Shaping a nanobody against a yeast Impact N-terminal domain

Polar side chains are awkward to grip, because a binder must displace their water and offer something in return. That was the problem at this site on an Impact N-terminal domain-containing protein from Saccharomycetales, where a helix presented glutamines, an arginine and a histidine beside a leucine and a threonine. All structures here were modeled, so every effect on binding is a prediction rather than a measurement.

Target sequence: MNESELLVDRKSKFQGRCCTLTNRTKIDEILQNLLENDKRVRKASHPHMYAWRIGATEQGSSDNGENGAGQRLLTLLHQANVVNVLVIVTRWYGGIPLGSSRFRHISSTAVASLKKGGFLP

Starting nanobody: EVQLVESGGGLVQAGGSLRLSCAASGSISGISAMGWYRQAPGKQRVVVASIFSDGSTYYSNSVKGRFTISRDNAKNTVYLQMNSLKPEDTAVYYCWLMSTVLKSYWGQGTQVTVSS

The predicted pose of the binder on its target:
């Protein structure tokens, strides 16, 4: 998977990931492999906030416990006209509330991963 | 500042219909998405439906075929037509909006109760 750099703010950490997705039944496998292969992700407060699109009509999202995160990521994919992709953001809570900054970090790490994957210029 | 005002909630019998409305007002630089979440007693808030600026829609599996989201761009208003209501649809329904600068806003919520 294409990964953003780790973003750190007040001890909280954020990382975006993305990959090509052409079959929605692969999503659970991709998430399970991420958890099994990365012990840091297993210890995250929010291991996989995500959104995905396949073509013009298939799509989905998960907040993974952070209200609005999934639909934020899905809105980003629509705004950027990106398809055939799964984008995932991982957060490690650092003990200090970030307020609205956490949503900016979710978006920015998602965008960074999409750029590395060639989904965005 | 963006304000979201929901209306149309209430008590309805199973099999019935309700239509929720949510009007956005204030200084809106542009709207990328509007939608509805719901929170049932003791559960997490979850997405119900969204409508995006490109005209496409999203529905959760639990409401597909029964609920219809639509938007009146002139009024900055989103609607949720809820048909064939079931007791499990009972929840507080929250309007949600995301601007083109990726700020999000939530309404105060409106109660929908579906009796059997």
């Amino acid at each position: 998977m294409n990964e953003s750099e780790l973003l750190v703010d007040r001890k909280s950490k954020f990382q975006g990931r993305c990959c090509t997705l052409t079959n929605r039944t692969k999503i659970d496998e991709i998430l399970q492999n991420l958890l099994e292969n990365d012990k840091r992700v297993r210890k995250a407060s929010h291991p996989h906030m995500y959104a995905w699109r396949i073509g013009a009509t298939e799509q989905g999202s998960s907040d993974n416990g952070e209200n609005g995160a999934g639909q934020r990521l899905l809105t980003l994919l629509h705004q950027a006209n990106v398809v055939n992709v799964l984008v995932i953001v991982t957060r490690w809570y650092g003990g200090i509330p970030l307020g609205s900054s956490r949503f900016r970090h979710i978006s920015s790490t998602a965008v960074a991963s999409l750029k590395k994957g060639g989904f965005l210029p | 500042e963006v304000q979201l005002v929901e209306s149309g909630g209430g008590l309805v019998q199973a099999g019935g219909s309700l239509r929720l409305s949510c009007a956005a007002s204030g200084s809106i630089s542009g709207i990328s998405a509007m939608g509805w979440y719901r929170q049932a007693p003791g559960k997490q808030r979850v997405v119900v439906a969204s409508i995006f600026s490109d005209g496409s829609t999203y529905y959760s599996n639990s409401v597909k075929g029964r609920f219809t989201i639509s938007r009146d761009n002139a009024k900055n208003t989103v609607y949720l037509q809820m048909n064939s209501l079931k007791p499990e649809d009972t929840a507080v329904y929250y309007c949600w909006l995301m601007s083109t600068v990726l700020k999000s806003y939530w309404g105060q919520g409106t109660q929908v109760t579906v009796s059997s």

Numbering is sequential along each chain and follows no antibody scheme. Each variant was made from the incumbent, the best nanobody so far, and compared with it.

1. Once A33G/Y58G/T100L was introduced, the predicted interaction weakened sharply, leaving no reliable pose. In the starting nanobody, A33 in CDR1 had rested on target T75, Y58 in CDR2 had covered target Q59 and L74, and the backbone of T100 in CDR3 had hydrogen-bonded to target Q79. The glycines removed packing surface, a plausible cost, although no mutation could be blamed individually.

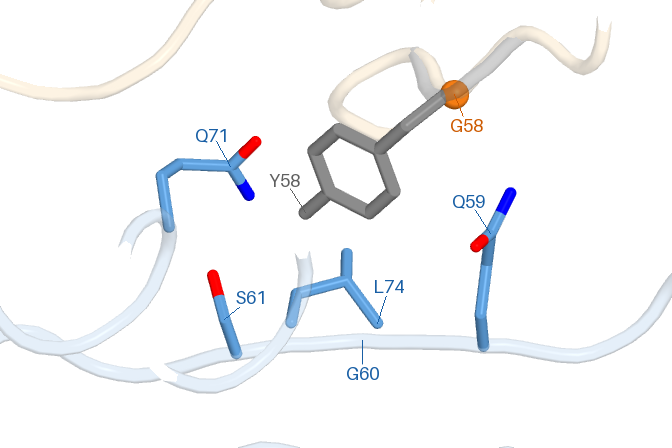
Y58G overlaid on the incumbent's pose near target Q59, Q71 and L74, with the old side chain gray, the new one orange and target residues blue. Here and below, any dashes link polar atoms that lie close in one sampled model; the text goes by what most predictions agree on, which may be fewer bonds.

2. M98E was predicted to impair binding severely, and the model could not place the variant with confidence. The CDR3 methionine had lain against target R72 and T75. Glutamate might seem a natural partner for arginine, but the loss suggested that this spot needed a flexible, nonpolar surface more than a charge that is costly to bury.

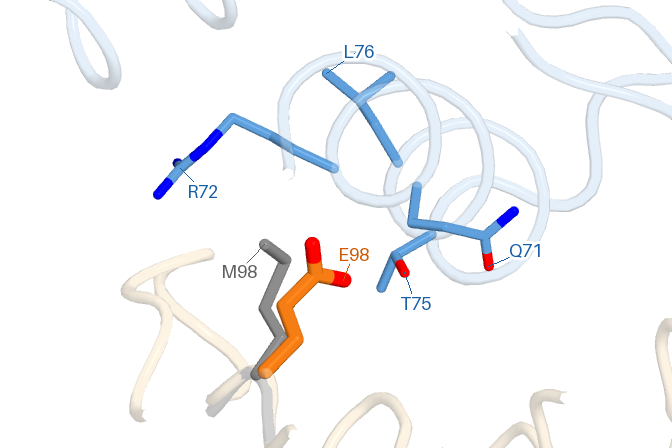
M98E overlaid on the incumbent's pose, beside target R72 and T75.

3. The S32I/S50F/Y58W change greatly hurt predicted binding, and no dependable complex emerged. S32 in CDR1 and S50 in CDR2 had hydrogen-bonded to target Q79 and Q71, respectively. Their replacements lacked hydroxyls, and all three mutations added bulk, so either lost bonds or crowding could have been responsible.

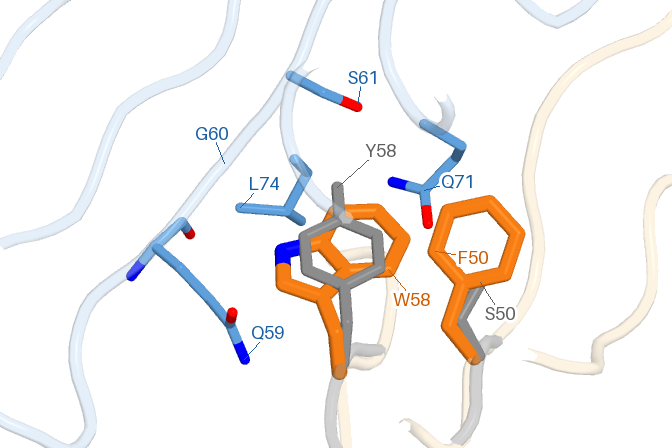
Y58W and S50F overlaid on the incumbent's pose, near target Q59, Q71 and L74.

4. Next came S32W/S50Y/M98W, which was also predicted to hurt binding badly and gave no trustworthy pose. Large rings replaced the same two serines and the methionine that had touched target R72 and T75. Together they may have been too bulky to lie against the helix.

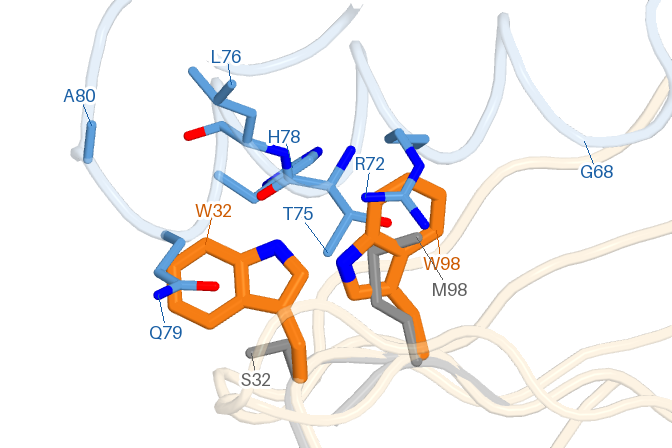
M98W and S32W overlaid on the incumbent's pose, near target R72, T75 and Q79.

5. For S32A, the computed consequence was a large loss, with the pose left uncertain. This mutation removed only a hydroxyl, the group suited to hydrogen bonding with target Q79. The starting interface apparently had little tolerance for losing that polar contact.

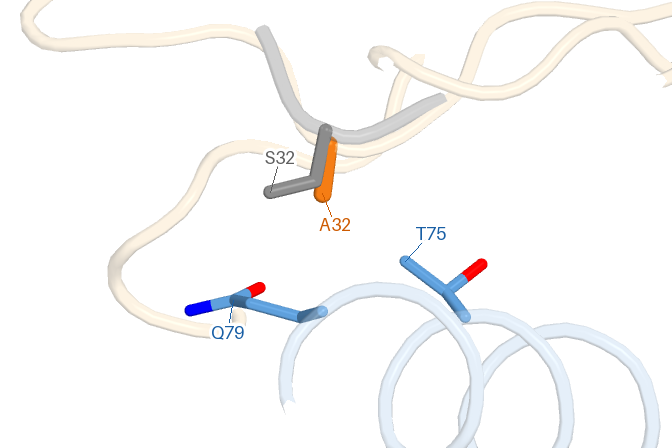
S32A overlaid on the incumbent's pose, beside target T75 and Q79.

6. In the models, D54V appeared to compromise predicted binding heavily, and no convincing arrangement remained. The CDR2 aspartate had hydrogen-bonded to target H78. Valine has no side-chain acceptor, so it probably left the histidine short of a partner.

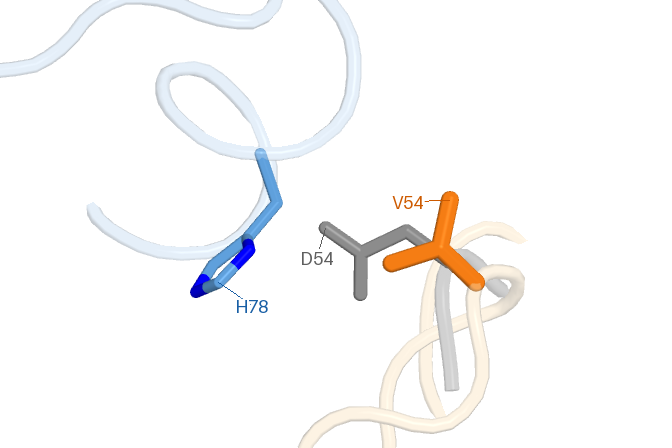
D54V overlaid on the incumbent's pose, next to target H78.

7. With S50A/D54N/W96D in place, the predicted interaction became much weaker and the pose unreliable. S50 had hydrogen-bonded to target Q71, W96 in CDR3 had leaned on the same glutamine, and D54 had bonded to target H78. Stripping both a hydroxyl and a ring from around Q71 may have been costly, but the effects were not separated.

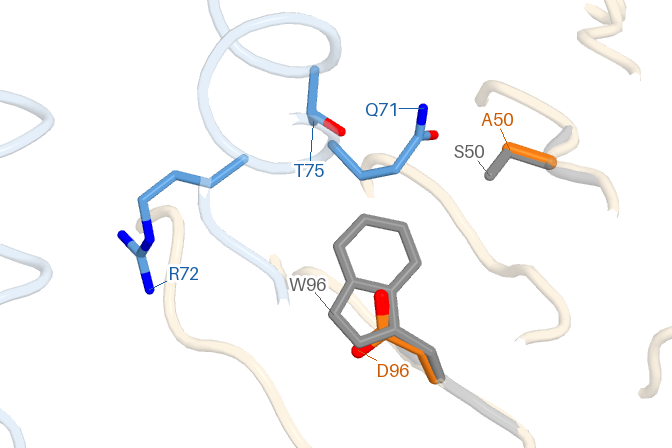
W96D and S50A overlaid on the incumbent's pose, near target Q71, R72 and T75.

8. S99Q/T100S/S104P was predicted to improve binding, and this CDR3 variant became the incumbent. Where S104 had grazed target R72, P104 settled against target F103, a nonpolar ring meeting an aromatic one. Position 99 had no persistent contact before or after, while position 100 traded its backbone bond to target Q79 for a faint touch. Elsewhere, framework Y37 gained packing and a hydrogen bond with target D63, and S32 rested against target Q79 without its former bond, which was evidently dispensable in this setting. The proline offered an appealing explanation, but the gain belonged to the three mutations together.

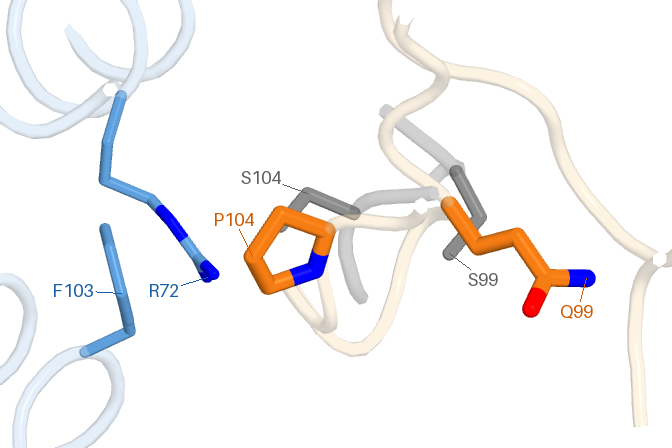
S104P and S99Q, with target R72 and F103.

9. The K103G change helped predicted binding greatly and was carried forward into the new incumbent. The CDR3 lysine had made no lasting contact, and the glycine only brushed target R72 and F103, but the backbone of nanobody S100 gained a hydrogen bond to target R72. Glycine's small size and conformational freedom may have let the loop settle closer. Removing a positive charge near an arginine could also have helped.

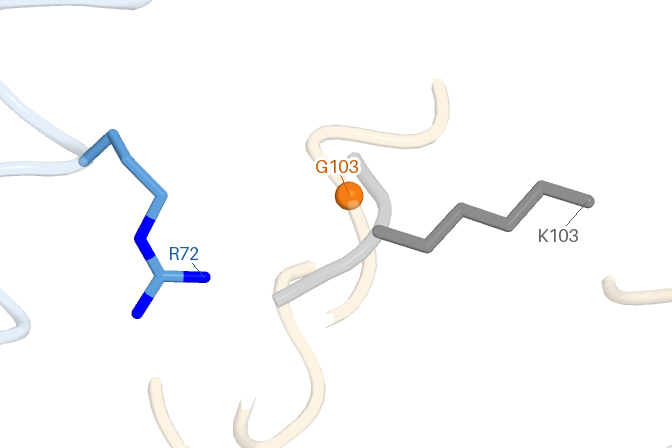
K103G, with target R72.

10. Consider F52T/T57H/L102W, which was predicted to hurt binding severely and yielded no credible pose. F52 in CDR2 had spanned target L74, T75 and H78, the backbone of T57 had bonded to target Q59, and L102 in CDR3 had skimmed target R72 and R104. Threonine could hardly cover the same patch as phenylalanine, though the other mutations might also have contributed.

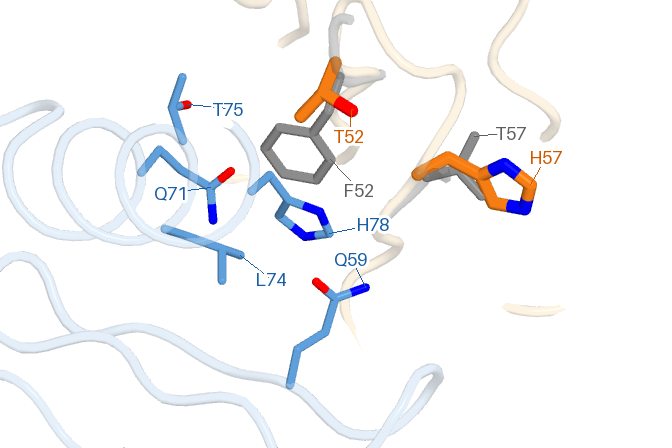
F52T and T57H overlaid on the incumbent's pose, near target Q59, L74, T75 and H78.

11. A33P/D54S/Q99N brought a large computed loss, with no well-defined complex. A33 had sat against target T75, D54 had both touched and hydrogen-bonded to target H78, and Q99 had only just reached target R72. Serine might have served the histidine less well than a carboxylate, or proline might have distorted CDR1.

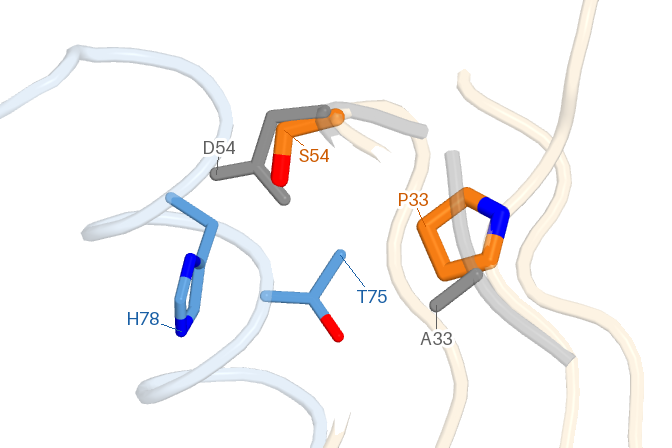
A33P and D54S overlaid on the incumbent's pose, beside target T75 and H78.

12. According to the models, Y58F appeared roughly neutral, and the incumbent was retained. Phenylalanine preserved the tyrosine's packing against target Q59 and L74 and also reached target Q71. The six-membered ring therefore seemed to do the work, with the hydroxyl adding little.

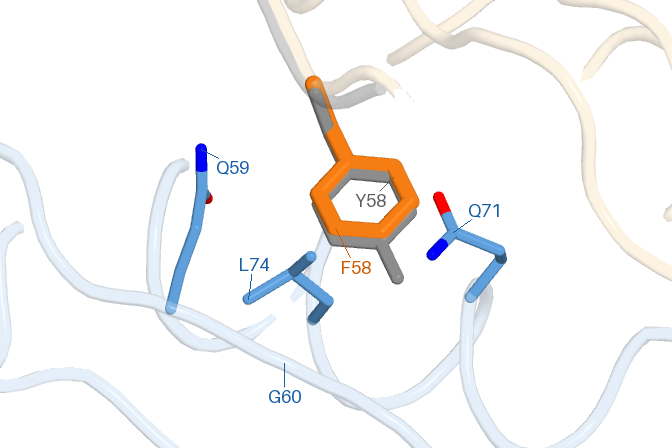
Y58F, with target Q59, Q71 and L74.

13. Once T57H was introduced alone, the predicted interaction persisted essentially unaltered, so the incumbent stayed. Histidine kept the hydrogen bond to target Q59, as suited a bond made by the backbone. This pointed to F52T, L102W or a combined effect as the source of the loss in variant 10.

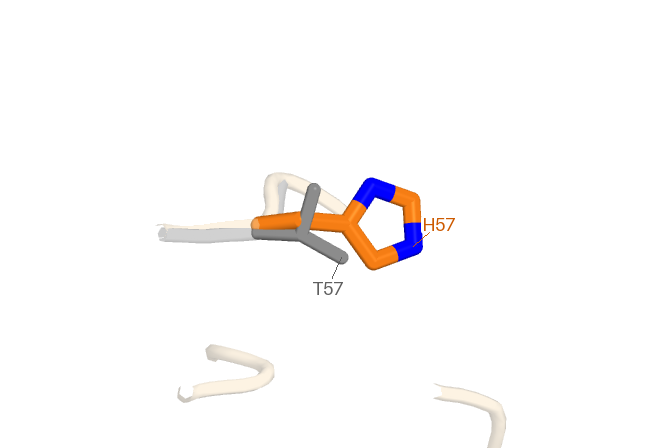
T57H, with no target residue close enough to be drawn.

14. S50T/L102Y/G103I was predicted to impair binding. T50 kept the hydrogen bond to target Q71, and Y102 lay against target R104, S107 and S108, where leucine had made only glancing contacts. I103 grazed target R104 instead of R72 and F103. Nanobody S53 gained a bond to target Q79, while V101 and Y58 gained packing on target Q79 and Q71, respectively. However, M98 lost its contact with target Q71, and the S100 backbone bond to target R72 disappeared. The new contacts seemingly could not compensate for a differently seated CDR3.

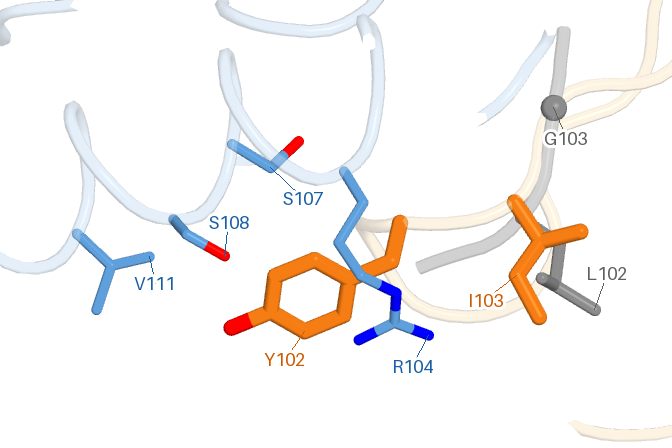
L102Y and G103I, with target R104, S107 and S108.

15. The A33M/S100P/P104R change hurt predicted binding badly, leaving the placement unresolved. Methionine added bulk where A33 had met target T75, and arginine replaced the proline that had touched target F103. Proline at position 100, lacking an amide hydrogen and restricting the backbone, might also have disrupted the bond to target R72.

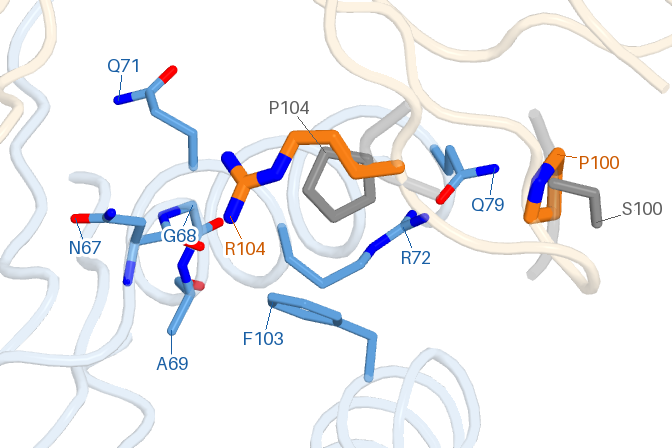
P104R and S100P overlaid on the incumbent's pose, near target R72, Q79 and F103.

16. Turning to S32P/Y58N/G103D, the prediction was much poorer binding, without a dependable pose. S32 had rested against target Q79, Y58 against target Q59 and L74, and G103 lightly against target R72 and F103. Losing the ring, constraining CDR1 and giving up the glycine were all plausible causes.

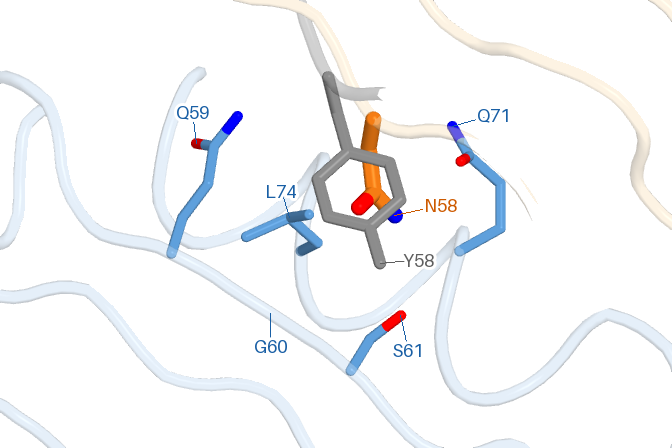
Y58N, with target Q59, Q71 and L74.

17. A33G/S56Y/P104W produced a large computed loss, and the nanobody shifted on the target. A33 had touched target T75, S56 in CDR2 had hydrogen-bonded to target H78, and P104 had met target F103. None of their replacements held a stable contact, and nanobody M98 lost its packing against target Q71. The larger rings may not have fitted the original arrangement, though the glycine could have contributed too.

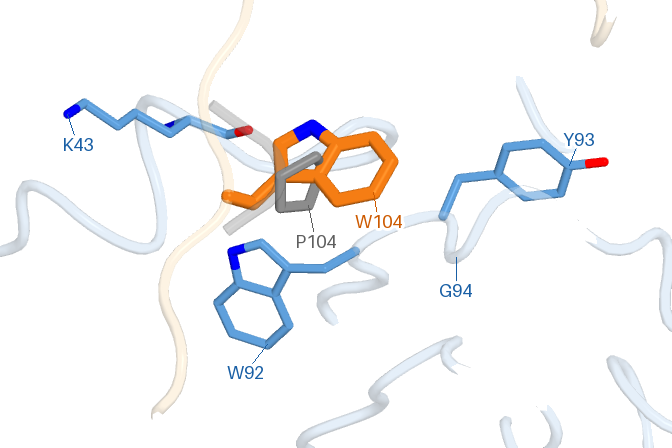
P104W near target K43, W92 and Y93, with the incumbent overlaid on the variant's pose.

The best design overall was variant 9, carrying S99Q/T100S/K103G/S104P, all in CDR3. It had a confidently modeled interface and was predicted to bind far better than the starting nanobody.

Final nanobody: EVQLVESGGGLVQAGGSLRLSCAASGSISGISAMGWYRQAPGKQRVVVASIFSDGSTYYSNSVKGRFTISRDNAKNTVYLQMNSLKPEDTAVYYCWLMQSVLGPYWGQGTQVTVSS

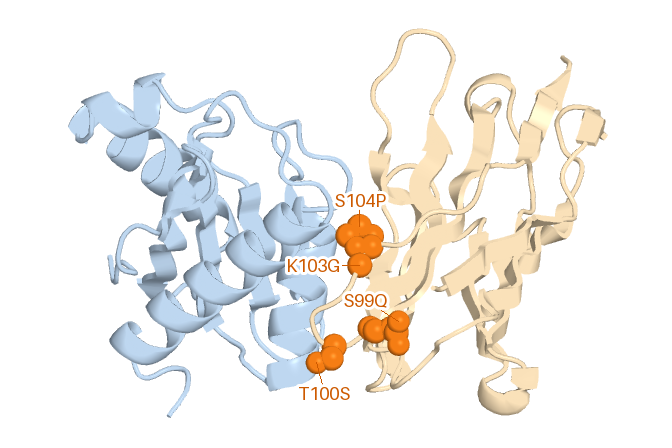
The whole final complex, with the target pale blue, the nanobody pale orange and side chains that differ from the start as orange spheres.

Against this target, the predictions favored nonpolar cover along the helix, bordered by polar partners. Single mutations supported methionine at nanobody position 98 against target Q71, R72 and T75, aspartate at 54 for target H78 and, at least in the starting design, serine at 32 beside target Q79. Position 58 accepted tyrosine or phenylalanine over target Q59 and L74, while position 57 bonded through its backbone and tolerated histidine. In CDR3, glycine at 103 was the clearest gain, accompanied by a backbone bond from S100 to target R72.

Other preferences rested only on contacts and combined mutations: a small A33 against target T75, aromatic F52 and W96 on the helix, small hydroxyl-bearing residues at 50 and 56 for target Q71 and H78, and P104 against target F103. Framework Y37 added a bond to target D63. The models argued against putting an acid at 98 or a nonpolar residue at 54 and, less directly, against enlarging the small interface residues, stripping away the aromatic rings or adding contacts at the expense of CDR3's fit against target R72.